Editing a nanobody against a Streptomyces acyltransferase

The target is an acyltransferase from Streptomyces, and the chain used here may be just one domain of it.

Target sequence: MMDTASTLRATIRALMQTTGESQRTLAASIGMAQPQVCRRMRADGTGSAWTLDDLDKLSAHWGIPVPDLIAGPDAALRSLAPERRATTIGGQQTMLAAA

Starting nanobody: QVQLVESGGGLVQAGGSLRLSCAASGSISSAILMGWYRQAPGKQRELVAAILGKDKIYYADSVKGRFTLSRDNAKNTVYLQMNSLKPEDTAVYYCNVYKDRDYWGQGTQVTVSS

The target's site includes helix residues Thr4, Ala5, Leu8, Leu52, Leu55, Val66, Pro67, Ile70 and Ala71, with loop residues Met1 to Asp3 and Ala49 to Thr51. Both chains are numbered sequentially, without an antibody numbering scheme. All structures and binding effects described here are computed, and none is measured.

What does L52D do in the binder's CDR2? The starting leucine rests against target Pro67 and Ile70.

Result: Computed binding goes down, and leucine stays. No reliable pose emerges, but a carboxylate is probably costly beside these nonpolar residues.

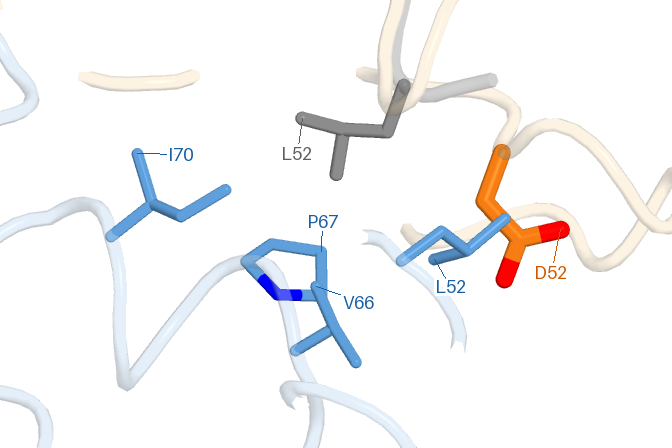
Binder edit L52D, with the old side chain gray, the new one orange, and target Leu52, Val66, Pro67 and Ile70 blue. Each close-up shows one of several predicted models, with close polar atoms joined by dashes; a bond that most other predictions lack is treated as absent in the text.

How does L52I fare? It moves the branch point of the same binder side chain, which lies against target Pro67 and Ile70.

Result: The mutant ranks better and becomes the best design so far. Isoleucine keeps both contacts, while binder Arg45 gains a hydrogen bond to the backbone of target Met2 and binder Tyr98 loses one to the backbone of target Trp50. The new shape may seat the nanobody more favorably.

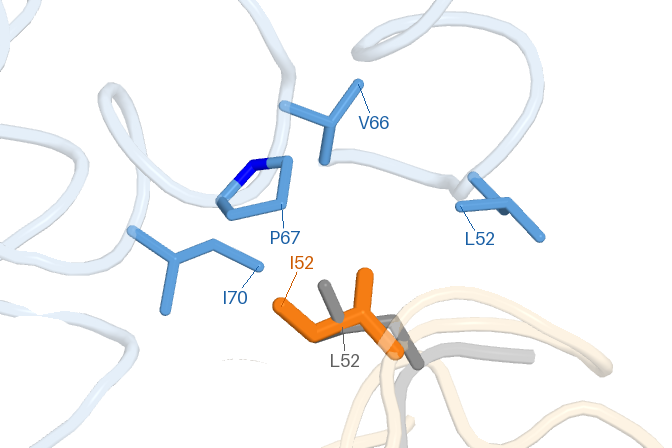
Binder edit L52I beside target Leu52, Val66, Pro67 and Ile70.

What happens with Y98I in CDR3? The binder's tyrosine lies against target Thr4, Ala5 and Leu8.

Result: Predicted affinity decreases sharply, and the edit is dropped. The mutant cannot be placed with confidence; isoleucine probably lacks the reach and breadth to cover this helix face.

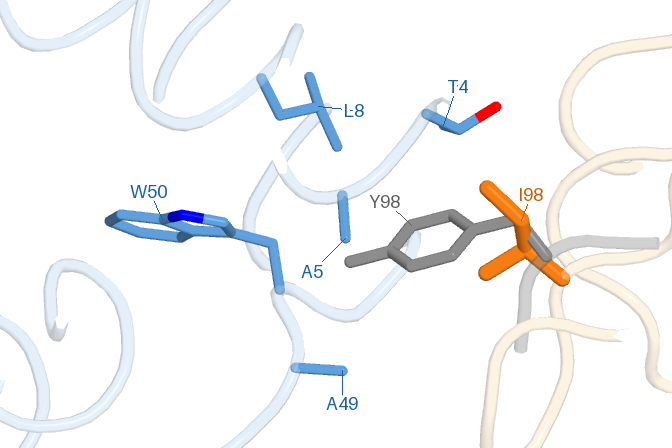
Y98I laid onto the earlier design's pose, with target Thr4, Ala5, Leu8, Ala49 and Trp50.

What is the effect of G53Y in CDR2? The binder's glycine only grazes target Leu52.

Result: Computed binding is about unchanged, so glycine stays. The tyrosine meets target Leu52 and Val66 and hydrogen-bonds to Asp56, while binder Ile32 trades target Thr51 for Leu55 and Ile70. The added contacts may be offset by the cost of accommodating the ring.

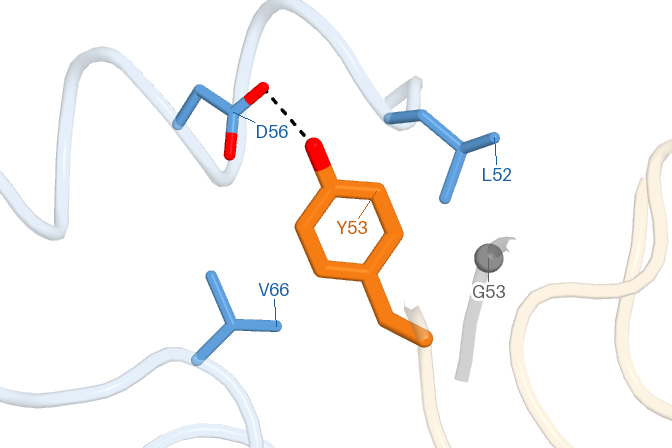
G53Y with target Leu52, Asp56 and Val66.

How does D102K in CDR3 compare? The binder's aspartate touches target Thr4 and the similarly charged Asp3, and hydrogen-bonds to the Thr4 side chain and the backbone of Thr4 and Ala5.

Result: It ranks far worse than the best design so far, with no dependable pose. Lysine could complement target Asp3, but it cannot accept hydrogen bonds from backbone amides at the start of a helix, which likely matters more.

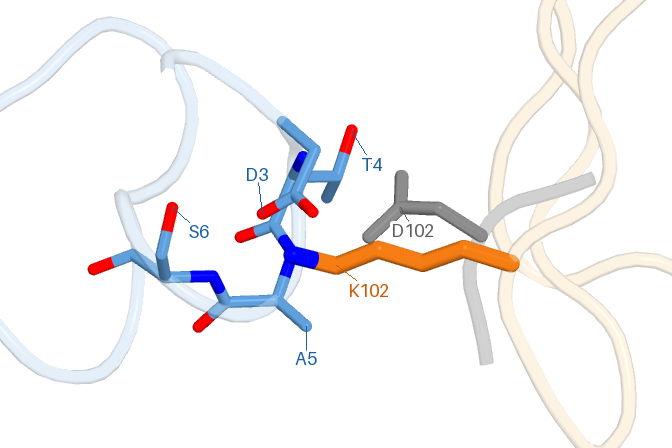
D102K superimposed on the earlier design's pose, near target Asp3, Thr4, Ala5 and Ser6.

What follows from I32V in CDR1? The binder's isoleucine contacts target Thr51 and Leu52, and valine is one carbon smaller.

Result: Computed binding goes up by a large margin, and the best design so far now carries L52I+I32V. Valine keeps both contacts, while binder Tyr98 reaches target Ala49 and regains its hydrogen bond to the Trp50 backbone. Less bulk may let the neighboring CDR3 settle against this target loop.

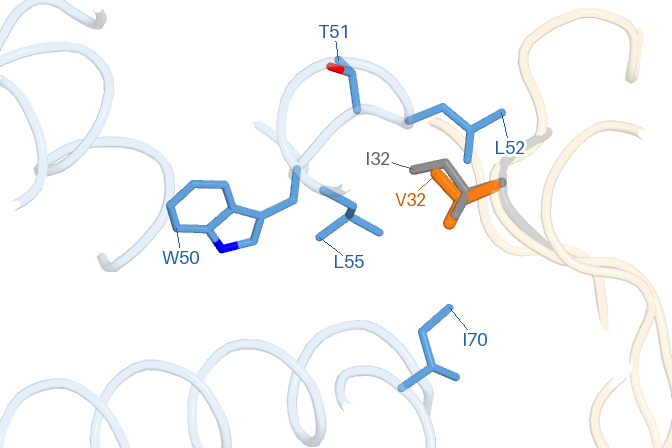
I32V among target Trp50, Thr51, Leu52, Leu55 and Ile70.

What does G53M do on this background? Binder Gly53 still makes only glancing contact with target Leu52.

Result: The mutant underperforms in silico and is set aside. Methionine touches target Leu52 and Val66, and binder Val32 shifts from target Thr51 to Leu55. As with tyrosine, filling this space seems to disturb position 32, here without a hydrogen bond to compensate.

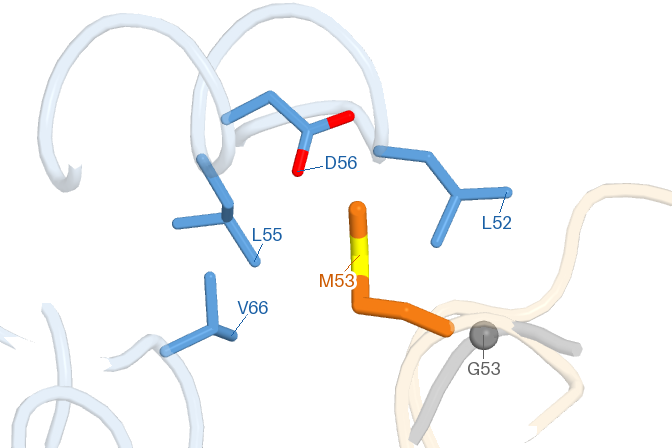
G53M with target Leu52, Leu55, Asp56 and Val66.

How does I52V turn out? It shortens the binder isoleucine that sits on target Pro67 and Ile70.

Result: The edit is predicted to weaken binding, so isoleucine stays. Valine touches both residues and also target Val66, so the contacts alone do not explain the loss.

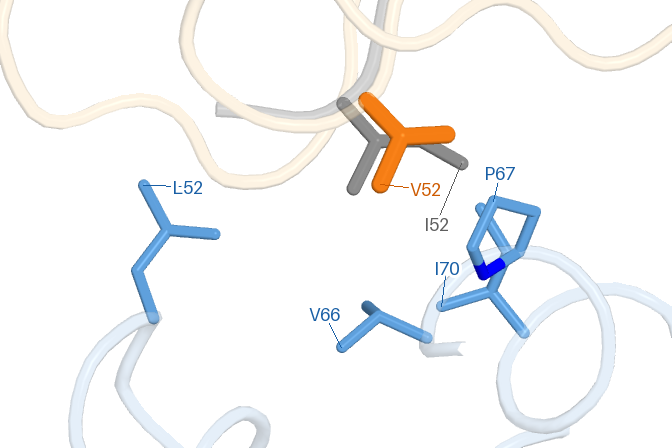
Binder edit I52V near target Leu52, Val66, Pro67 and Ile70.

What about D102R? The binder's aspartate lies next to target Asp3 and hydrogen-bonds to Thr4 and Ala5.

Result: Computed binding goes down steeply, and no trustworthy pose is found. Like lysine, arginine offers a charge opposite to target Asp3 but presumably forfeits the hydrogen bonds that aspartate accepts.

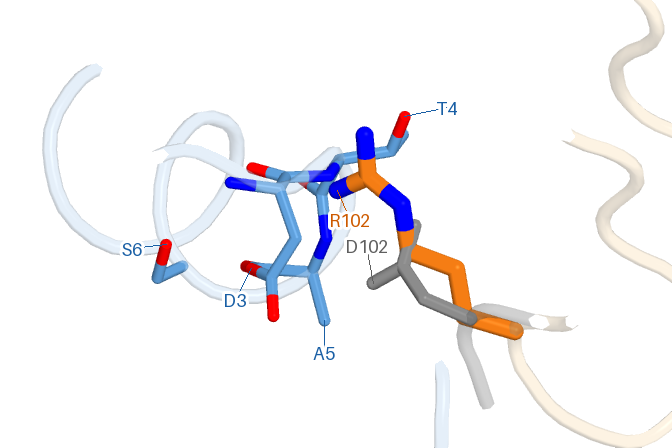
D102R placed on the earlier design's pose, with target Asp3, Thr4, Ala5 and Ser6.

How does D102M behave? It puts a flexible, neutral side chain where the binder's aspartate meets target Asp3, Thr4 and Ala5.

Result: This mutant ranks far worse, and its placement is uncertain. Relieving the like-charge pairing apparently cannot repay the loss of the carboxylate's hydrogen bonds.

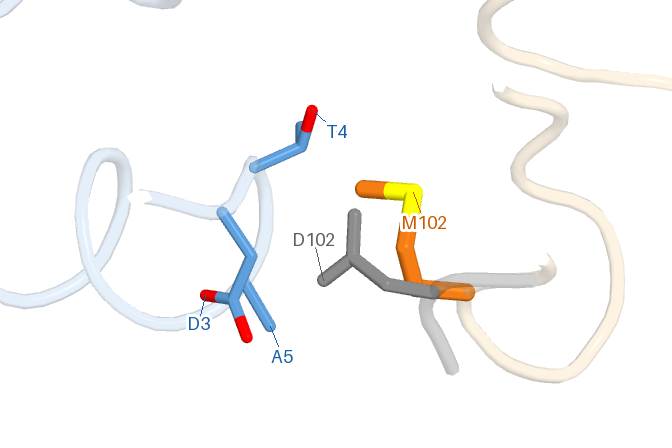
D102M overlaid on the earlier design's pose, beside target Asp3, Thr4 and Ala5.

And D102V? A compact, branched side chain replaces the binder aspartate that bonds to target Thr4 and Ala5.

Result: Predicted affinity decreases greatly, again without a reliable pose, and aspartate stays. All the replacements tried lack its oxygen acceptors, which suggests a common cause regardless of size or charge.

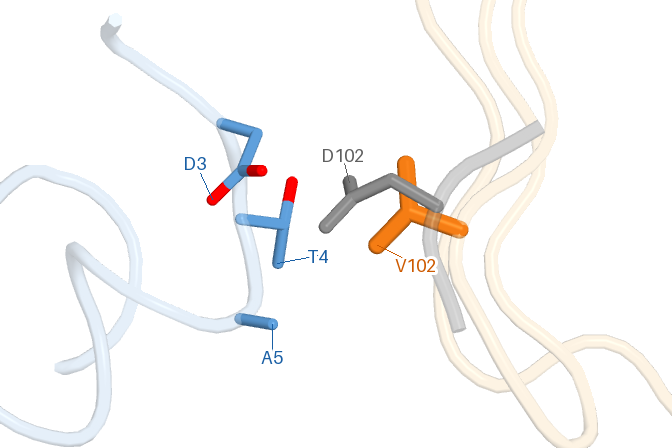
D102V laid onto the earlier design's pose, near target Asp3, Thr4 and Ala5.

What does A31P do in CDR1? The binder's alanine has no consistent contact with the target.

Result: The mutant ranks worse, and alanine is kept. Proline has no lasting contact either, but binder Tyr98 loses target Ala49 while binder Tyr58 picks up target Pro67. Its constrained backbone may reshape the loop beside Val32.

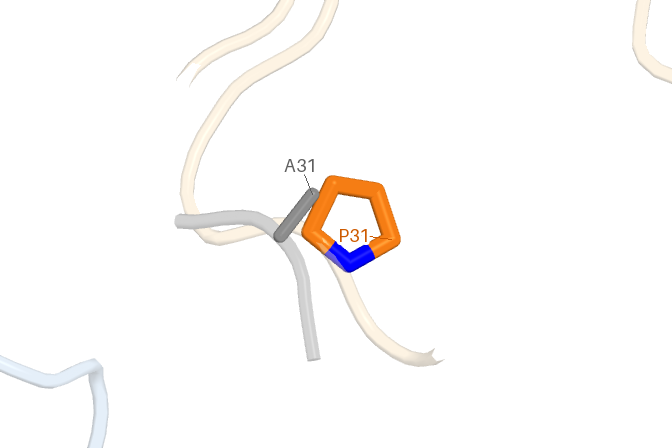
A31P, with no target residue near enough to be drawn.

What happens with I52L, now that Val32 is present? It restores the binder's original leucine where isoleucine contacts target Pro67 and Ile70.

Result: The reversion underperforms in silico and is discarded. Leucine touches the same pair, so the repeated preference for isoleucine probably reflects finer details of shape.

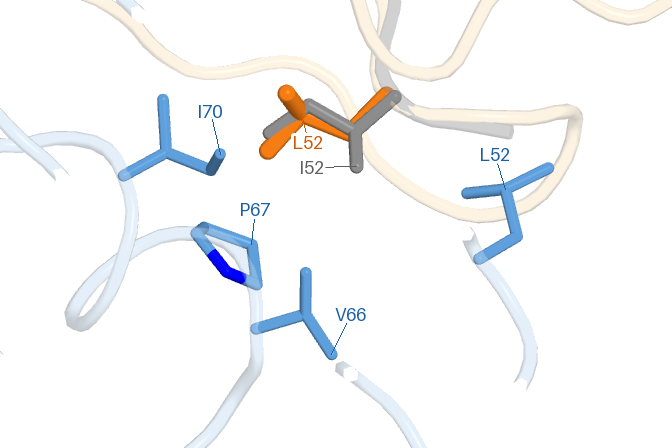
Binder edit I52L alongside target Leu52, Val66, Pro67 and Ile70.

How does Y58H in CDR2 fare? The binder's tyrosine leans on target Ala71.

Result: Computed binding goes down markedly, so tyrosine stays. Histidine only brushes target Pro67 and Ala71, suggesting that its smaller, more polar ring covers this nonpolar patch poorly.

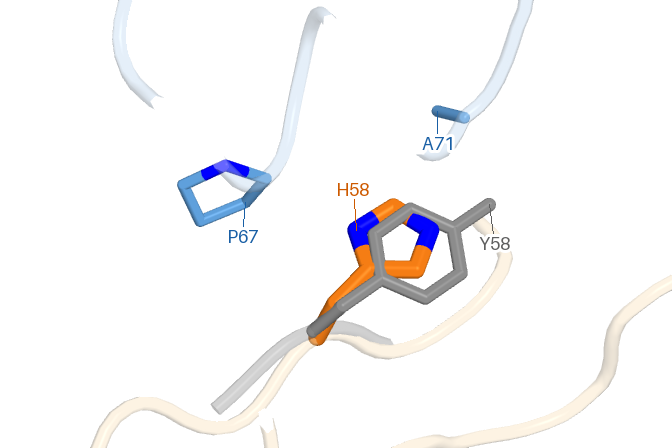
Y58H with target Pro67 and Ala71.

What is the effect of Y98S? The binder's tyrosine now contacts target Thr4, Ala5, Leu8 and Ala49 and hydrogen-bonds to the Trp50 backbone.

Result: The edit is predicted to weaken binding severely and is not kept. No pose is dependable, but serine, despite its hydroxyl, is probably too short to replace either the packing or the hydrogen bond.

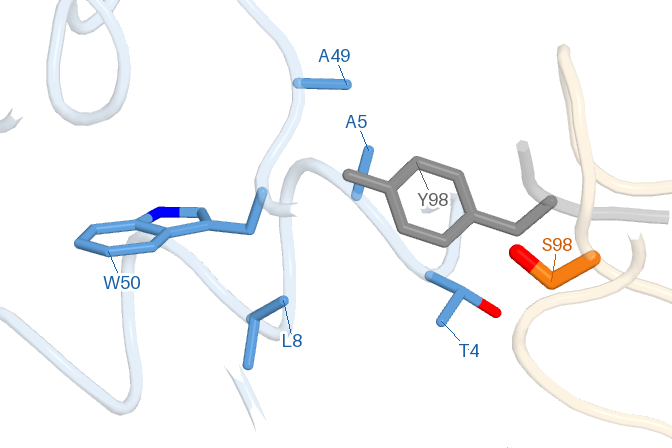
Y98S with target Thr4, Ala5, Leu8, Ala49 and Trp50.

What does L33Y do in CDR1? The binder's leucine rests on target Ile70.

Result: The mutant ranks far worse, and leucine stays. Its binding arrangement is unresolved; a larger, rigid ring may crowd the interface.

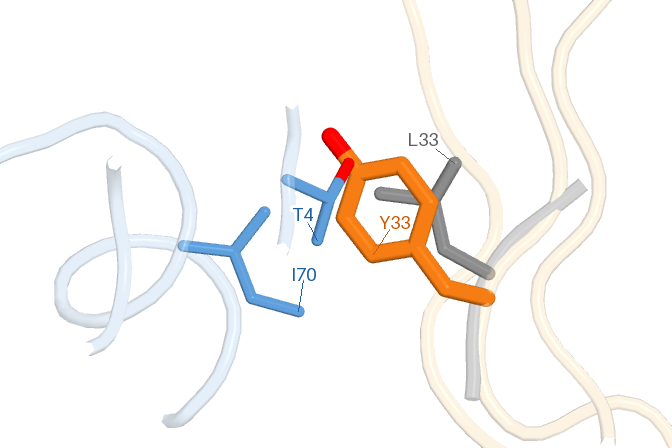
L33Y superimposed on the earlier design's pose, with target Thr4 and Ile70.

The best design overall is L52I+I32V. It ranks far better than the starting nanobody, and its interface is predicted with moderate confidence.

Final nanobody: QVQLVESGGGLVQAGGSLRLSCAASGSISSAVLMGWYRQAPGKQRELVAAIIGKDKIYYADSVKGRFTLSRDNAKNTVYLQMNSLKPEDTAVYYCNVYKDRDYWGQGTQVTVSS

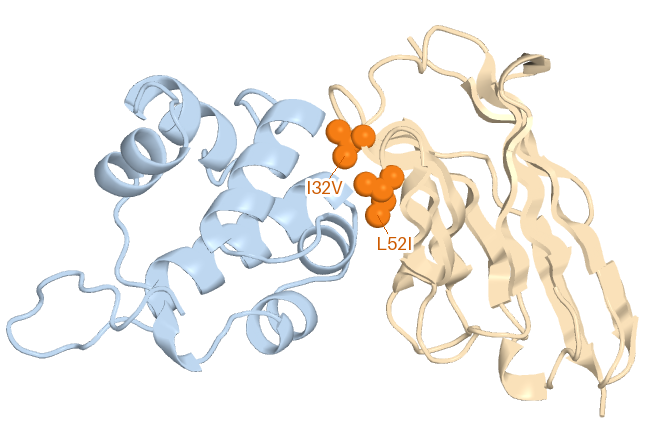
The final complex, with the target pale blue, the binder pale orange and the side chains changed by L52I+I32V as orange spheres.

For this target, the predictions favor a CDR3 with Asp102 to accept hydrogen bonds from target Thr4 and Ala5, and Tyr98 to span from that helix to Ala49 and Trp50. On the nonpolar patch they favor carefully sized binder side chains: a small Val32 at target Thr51 and Leu52, Leu33 at Ile70, Ile52 at Pro67 and Ile70, and an aromatic Tyr58 at Ala71. Binder Tyr37, Arg45 and Trp104 meet the target's first residues, and binder Lys56 touches Pro67, but these positions are untested.

The predictions argue against positive or nonpolar replacements for binder Asp102, smaller residues at 58 or 98, tyrosine at 33 and proline at 31. Bulky residues at binder position 53 add contacts without improving computed binding, so fit appears to count for more than extra contact.